Side-chain recognition between a minibinder and a DUF4399 domain-containing protein

The target, a DUF4399 domain-containing protein from Betaproteobacteria: MRPLRPLFACLLGLPLLLQAAPAPGDGFPKEARVYFIGLKDGDVLPPTFKVKFGLKGMGVRKANEDIFDRRTGHHHLLVDQGIVPKGDIIVFSEKHIHYGKGQTEATLTLPPGPHVLTMQFADGAHISYGPQLAASVRVVVEAAAPAAQPAGKP

The starting binder, 68 residues long: MAQSLTIEDLSPEERRLFYRAFAEAQEAGGKDAEGIRRRVRRIEDPEARLLKAFVEQNLEELQRAIRQ

Predicted starting complex, target first:
């Protein structure tokens, strides 16, 4: 009288890997995004204009507060600067505008001509969350008004 | 020439220690990166070596960032 041994599933293919899955986006959702509200590529703007910051999947918090929370941060607006790579420090400069009180809108004054505006989300220690939480828009600043005229231009 | 270190180069524990040092320096009223540097330098964990290098290499940029 011998009990049958249960088949041990030697699914040896698994040994690959108990490697830890790559850390998912530092703990923020894959749908997390920032976006400009009311601005789009090709907009023609007066020299002084308002910018509004949209956010999905993350929360806004003041800079320098509880910086361990990987699901919160604050906005930076970069004027004629590129997206800040994940893990890089976002410096404070004339071209790197910091909204450390948790502002979701701002007024800018820019010289006439083409500009690239980049919104970059960063954690409470001013460390960039990288490209997933960045957005750019290309605008043209003029003294005169409105954008409606160039319908159909490529 | 070696690249500057970034937070992505640090271990998970080193990242935690950086954010802890940052938070403590801010709570102590420091508005500059020197408070962070002093705190990081006092860490006796032998595995904090990259963290110490990161702070030293990025001290000026940290200082600019903190000055909101």
């Amino acid at each position: 009288m011998r009990p049958l041994r249960p088949l041990f599933a030697c699914l040896l293919g698994l040994p690959l890997l108990l490697q830890a899955a790559p850390a998912p986006g530092d703990g923020f959702p894959k749908e997390a995004r920032v976006y400009f509200i009311g601005l789009k590529d090709g907009d023609v703007l007066p020299p002084t204009f308002k910018v509004k910051f949209g956010l999905k999947g993350m929360g806004v918090r003041k800079a320098n507060e509880d910086i361990f929370d990987r699901r919160t941060g604050h906005h930076h607006l970069l004027v004629d600067q590129g997206i800040v790579p994940k893990g890089d420090i976002i410096v404070f400069s004339e071209k790197h505008i910091h909204y450390g009180k948790g502002q979701t809108e701002a007024t800018l004054t820019l010289p006439p001509g083409p500009h690239v505006l980049t919104m970059q989300f960063a954690d409470g220690a001013h460390i960039s969350y990288g490209p997933q939480l960045a957005a750019s828009v290309r605008v043209v600043v003029e003294a005169a008004a409105p954008a409606a005229q160039p319908a159909g231009k490529p | 020439m070696a690249q500057s270190l970034t937070i992505e180069d640090l271990s998970p524990e080193e990242r935690r220690l950086f954010y802890r040092a940052f938070a403590e320096a801010q709570e102590a009223g420091g508005k500059d990166a020197e408070g962070i540097r002093r705190r990081v330098r006092r860490i006796e964990d032998p595995e904090a070596r990259l963290l110490k290098a990161f702070v030293e290499q990025n001290l000026e940029e940290l200082q600019r960032a903190i000055r909101q």

The site consisted mostly of target loops. Binder helix 1 laid Phe18, Tyr19 and Phe22 against a largely nonpolar surface formed by target Ile67, Phe68, Ala125 and Ile127, with target Asn64 and Asp123 alongside. Binder helix 3 ran across target Ile89, Val91 and His126, and the binder's N-terminal loop met target Lys86 and Gly87. Below, residues belong to the binder unless assigned to the target.

Every structure and every verdict on binding came from computation, not measurement. Each variant was built on and compared with the parent sequence, meaning the best design up to that point.

1. The L62Y variant was predicted to be a far weaker binder than the parent sequence. Leu62, on helix 3, had rested against target Ile89, and with tyrosine there the binder could not be placed reliably. The larger ring and its hydroxyl probably did not fit a space suited to an aliphatic side chain. Leucine stayed.

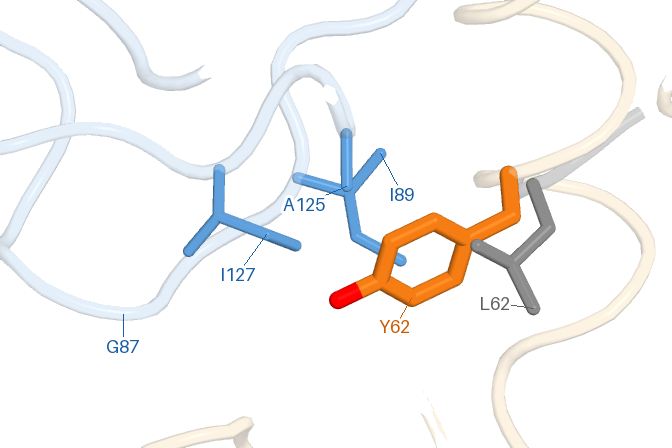
L62Y laid onto the parent pose, with the old side chain in gray, the new one in orange, and target Gly87, Ile89, Ala125 and Ile127 in blue. Each close-up shows one of several predicted models, with close polar atoms joined by dashes; a bond that most other predictions lack is treated as absent in the text.

2. With I7L installed, the binder proved far inferior in the prediction. Ile7, in the N-terminal loop, had formed a main-chain hydrogen bond with target Gly87 while packing against target Gly87 and Ile127. The variant had no well-defined binding geometry and was dropped. Since leucine matches isoleucine in size and hydrophobicity, the position of the branch seemed to matter.

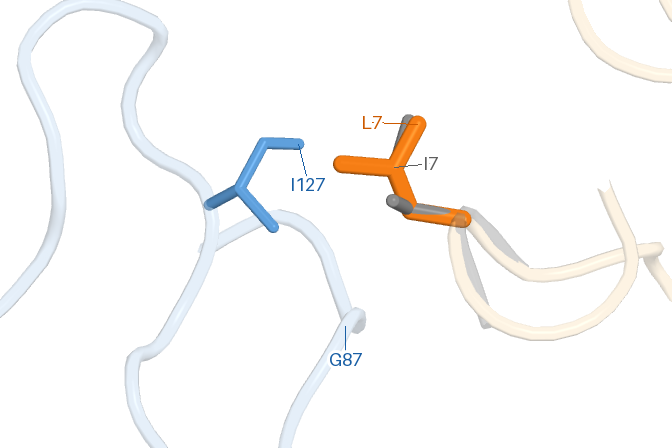
I7L superimposed on the parent pose beside target Gly87 and Ile127.

3. Against the target, the Y19M+A33L variant was computed to perform far worse than the parent sequence. Tyr19 had set its ring among target Ile67, Phe68, Ala125 and Ile127 and hydrogen-bonded to target Arg70 and Asp123, whereas Ala33, on helix 2, had no consistent contact. No convincing complex emerged. Loss of the ring and hydroxyl was the likelier cause, although the edits were not separated, and neither was kept.

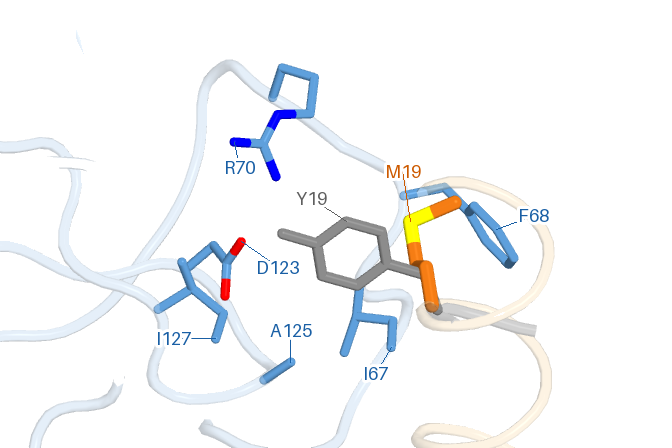
Y19M on the parent pose, among target Ile67, Phe68, Arg70, Asp123, Ala125 and Ile127.

4. When the binder took on R20K+Q68K, the result was a large loss of predicted binding. Arg20, on helix 1, had only grazed target Phe68, and the terminal Gln68 had lightly brushed target Ala63, Asn64, Phe92 and His98. Such slight contacts did not explain why the variant's placement became uncertain. Both edits were discarded.

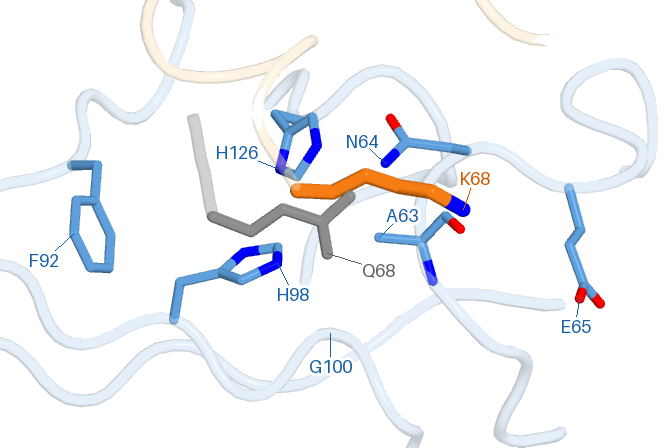
Q68K overlaid on the parent pose near target Ala63, Asn64, Phe92 and His98.

5. Binding was modelled for N58M+Q68T, which hurt it severely. Asn58, on helix 3, had lain against target Ile89, with Gln68 at the fringe of the site. The variant found no dependable orientation and was set aside. The longer methionine may have crowded target Ile89, but the threonine could also have been responsible.

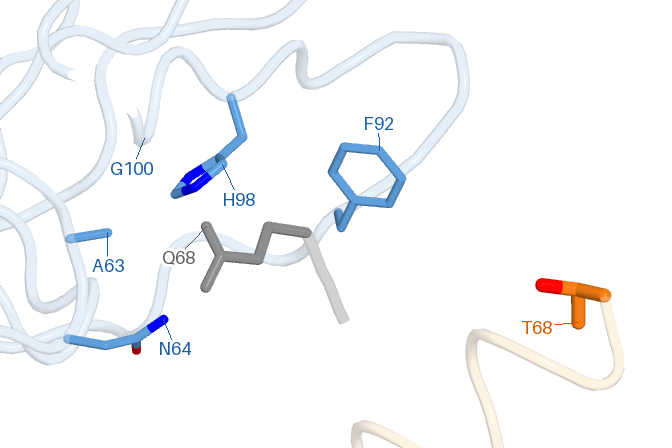
Q68T overlaid on the parent pose near target Ala63, Asn64, Phe92, His98 and Gly100.

6. The F22I variant was predicted to bind much more weakly than the parent sequence. Phe22 had covered target Ile67 and Ala125, and its replacement left the complex poorly defined. Hydrophobicity alone was apparently insufficient, perhaps because a short, branched side chain lacks the reach and flat face of a ring. The edit was not adopted.

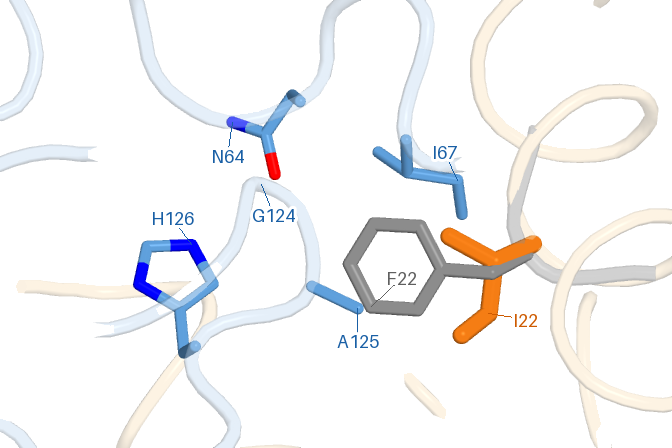
F22I on the parent pose, facing target Asn64, Ile67 and Ala125.

7. With G30A installed, the binder was computed to be inferior. Gly30 lay in the loop after helix 1 and had no lasting contact with the target, so contacts did not account for the loss or for the variant's uncertain placement. Glycine may have allowed a turn that alanine strains, and it was retained.

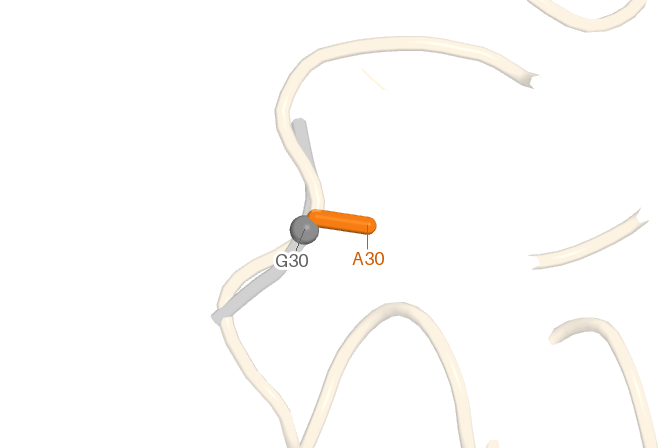
G30A laid onto the parent pose, with no target residue near enough to draw.

8. The R64D variant performed far worse than the parent sequence in the prediction. Arg64, late in helix 3, had merely skimmed target Phe92, yet the variant gave no trustworthy arrangement and was rejected. That contact explained little. Aspartate reverses the charge and is a poor helix former, and either property might have unsettled this segment.

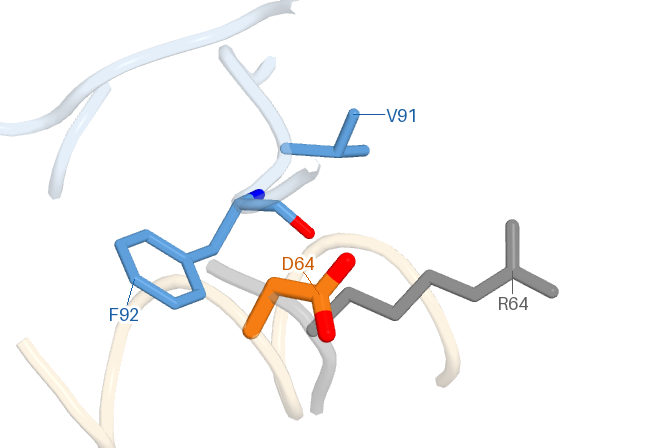
R64D superimposed on the parent pose beside target Val91 and Phe92.

9. When the binder took on E61R, the result was a large improvement in predicted binding. Glu61, on helix 3, had packed only against target Val91. Arg61 kept that contact, reached target Ile89 and formed a salt bridge with target Asp88, while binder Phe54 also settled against target Ile89. Arginine plausibly suited both features of this target loop, offering methylene groups to its nonpolar side chains and a positive tip to its carboxylate. The variant became the parent sequence.

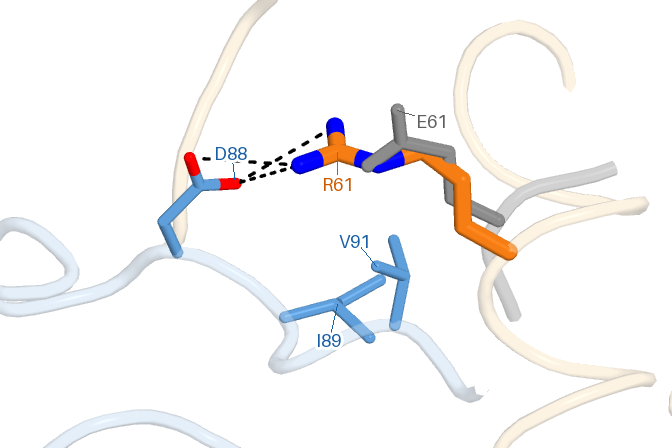
E61R with target Asp88, Ile89 and Val91.

10. Binding was modelled for R20W, which hurt it. Tryptophan, like the arginine before it, made only glancing contact with target Phe68, so a nearby aromatic partner did not bring close packing. The contacts offered no clear reason for the decline, and Arg20 stayed.

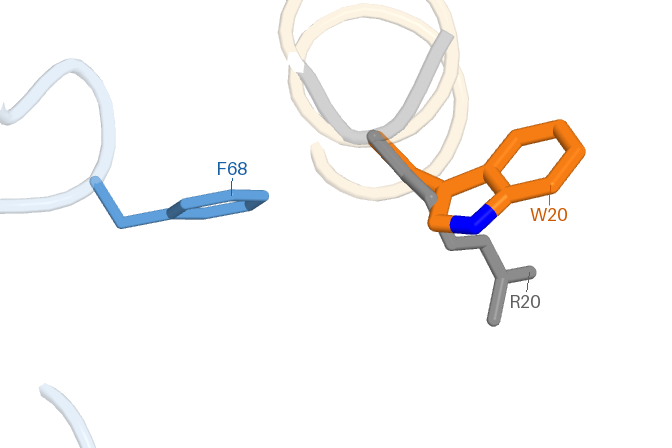
R20W beside target Phe68.

11. The Y19M+F22Q variant was predicted to be a far weaker binder than the parent sequence. Between them, the rings on successive turns of helix 1 had covered target Asn64, Ile67, Phe68 and Ala125, and Tyr19 had hydrogen-bonded to target Asp123. With flexible chains in their place, no reliable complex was obtained. This agreed with the earlier losses involving these positions, though the blame could not be divided. Neither edit was carried forward.

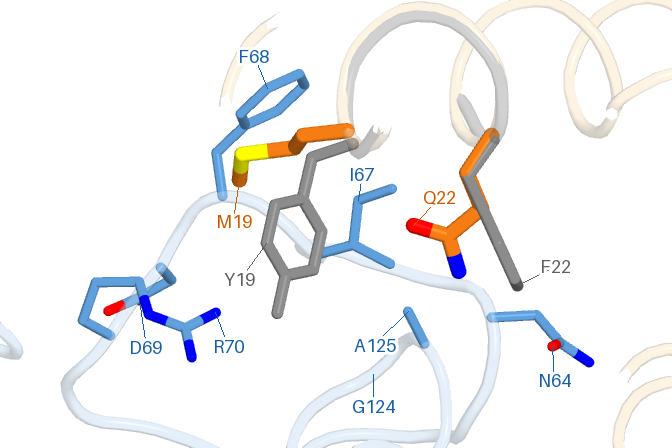
Y19M+F22Q on the parent pose, with target Asn64, Ile67, Phe68, Arg70 and Ala125.

12. With F18Y installed, the binder proved inferior in the model. Phe18 had leaned on target Ile127, whereas Tyr18 gave up that contact and scarcely reached target Ala125. Binder Arg61 also lost its packing against target Ile89. A hydroxyl is costly to bury without a partner and may have displaced the ring from this nonpolar spot. Phenylalanine was kept.

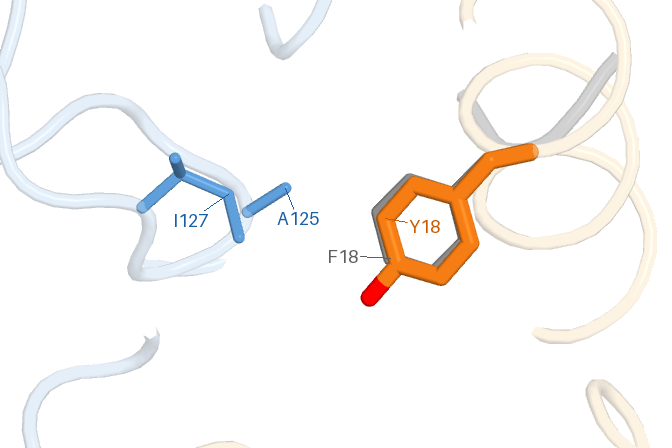
F18Y with target Ala125 and Ile127.

13. Against the target, the I7W variant was computed to perform far worse than the parent sequence. Where Ile7 had fitted against target Gly87 and Ile127, tryptophan left the binder without a secure position. The bulky indole probably hindered the close approach needed for main-chain pairing with target Gly87. Together with I7L, this suggested a requirement for a particular shape, and isoleucine remained.

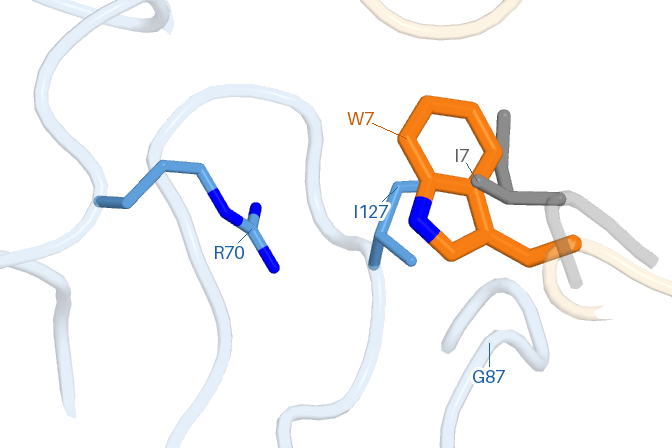
I7W with target Arg70, Gly87 and Ile127.

14. When the binder took on R61N+R64M, the result was a loss of predicted binding. Asn61 still lay against target Ile89 and Val91, but the salt bridge to target Asp88 was gone. New packing of Met64 against target Phe92, and of Tyr19 against target Ile127, did not compensate. The missing charge pair was the most plausible cause, although this variant alone could not establish it. The parent sequence stood.

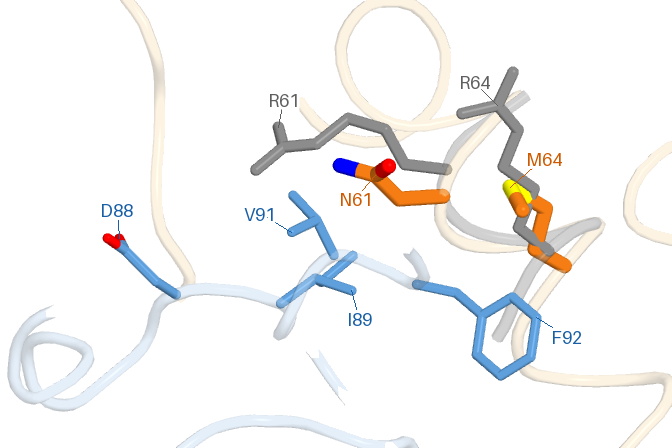
R61N+R64M with target Asp88, Ile89, Val91 and Phe92.

15. Binding was modelled for F22Y, which helped it. Tyr22 preserved the ring's contacts with target Ile67 and Ala125 and formed a hydrogen bond to target Asn64, against which Phe22 had simply packed. Binder Tyr19 also regained target Ile127. The same substitution had been unfavorable at position 18, and the likely difference was that here the hydroxyl found a polar partner while the ring kept its place. The edit joined E61R in the parent sequence.

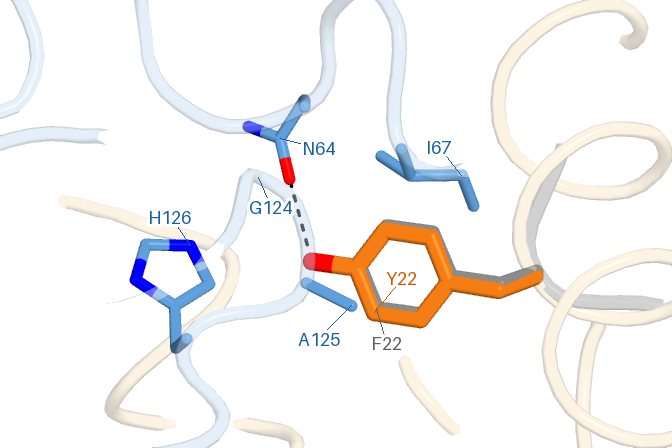
F22Y facing target Asn64, Ile67 and Ala125.

16. The T6D+A65L variant was predicted to bind far more weakly than the parent sequence. Thr6, in the N-terminal loop, had lain against target Gly87 and Asp88. Ala65, on helix 3, had nestled against target His126 and made a backbone hydrogen bond to it. The variant could not be positioned with confidence and was dropped. Aspartate may have been repelled by target Asp88, leucine may have been too large beside target His126, or both.

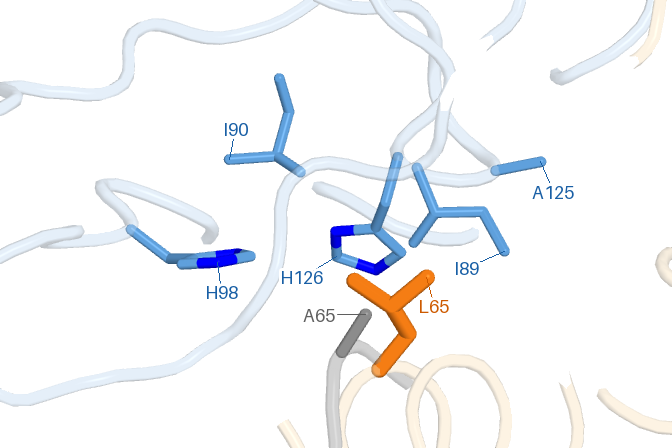
A65L laid onto the parent pose among target Ile89, Ile90, His98, Ala125 and His126.

17. With Q3R+S4R installed, the binder proved superior in the prediction. Neither Gln3 nor Ser4 had engaged the target consistently, and Arg3 did not either, but Arg4 formed a salt bridge with target Asp88. Elsewhere, binder Arg64 gained a main-chain hydrogen bond with target Phe92. The contacts pointed to Arg4, though a longer-range effect of the charge on Arg3 could not be excluded. Both edits entered the parent sequence.

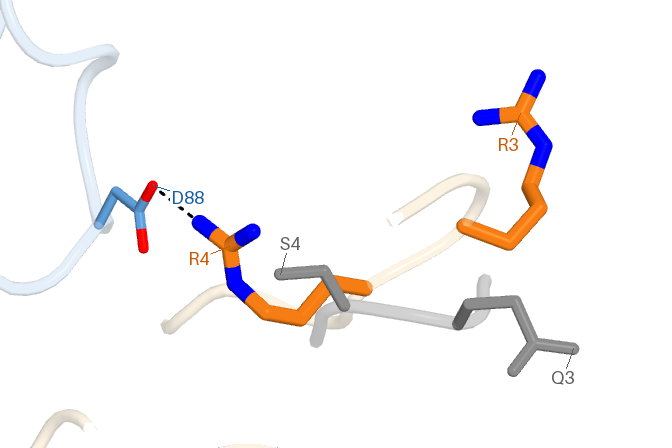
Q3R+S4R with target Asp88.

18. Against the target, the R64M variant was computed to perform about on par with the parent sequence. Methionine kept arginine's packing against target Val91, while the main-chain hydrogen bond to target Phe92 disappeared. Neither that bond nor the positive charge seemed essential, and a long, helix-compatible side chain apparently sufficed where aspartate had not. This also strengthened the case that R61N caused the loss in variant 14. Arg64 was retained.

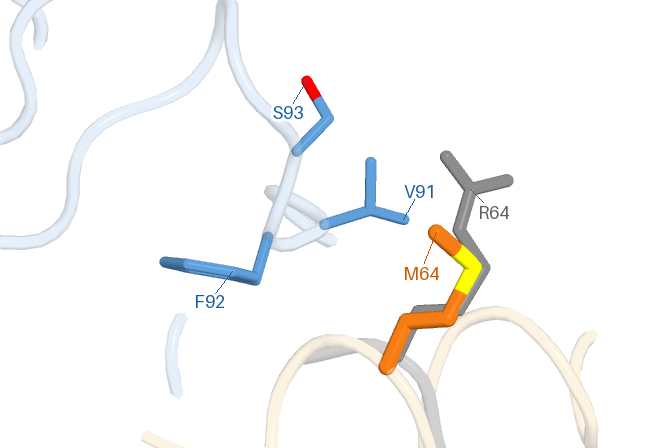
R64M with target Val91, Phe92 and Ser93.

19. When the binder took on I66V, the result was essentially no change in predicted binding. Ile66, near the end of helix 3, had only brushed target His126, and the shorter valine made no regular contact. The lost carbon had presumably contributed little, and the parent sequence was left as it was.

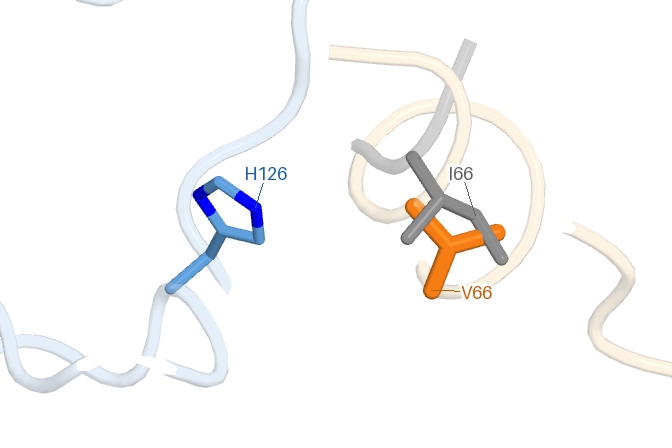
I66V beside target His126.

The best design overall was variant 17, which carried Q3R+S4R+F22Y+E61R and was predicted to bind far better than the starting binder, through a confidently modelled interface. Its sequence was: MARRLTIEDLSPEERRLFYRAYAEAQEAGGKDAEGIRRRVRRIEDPEARLLKAFVEQNLERLQRAIRQ

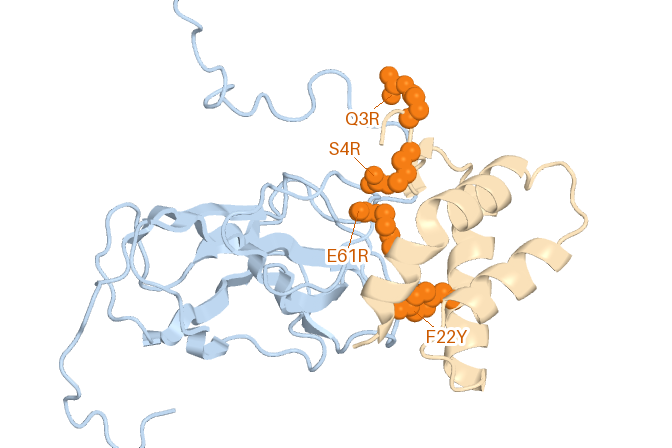
The whole final complex, with the target in pale blue, the binder in pale orange, and the side chains changed by Q3R+S4R+F22Y+E61R as orange spheres.

The predictions favored an aromatic face on binder helix 1: phenylalanine at 18 against target Ile127, tyrosine at 19 spanning the nonpolar patch and bonding to target Asp123, and tyrosine at 22 covering target Ile67 and Ala125 while bonding to target Asn64. They also favored positive charge around target Asp88, most clearly from arginine at binder position 61 and probably from arginine at 4, which was tested only together with Q3R. The close-fitting binder positions did best with isoleucine at 7 beside target Gly87, leucine at 62 on target Ile89 and, less certainly, alanine at 65 against target His126. Methionine at 64 and valine at 66 were tolerated.

The changes to avoid, by the same predictions, were removing the ring at binder position 22 or probably 19, adding a hydroxyl at 18, reshaping or enlarging the side chains at 7 and 62, and placing aspartate at 64 or acidic residues near target Asp88. Variants that altered binder Arg20, Gly30, Asn58 or Gln68, the last two only in paired edits, also fared worse, so sparse contact with the target did not mean that a position was free to change.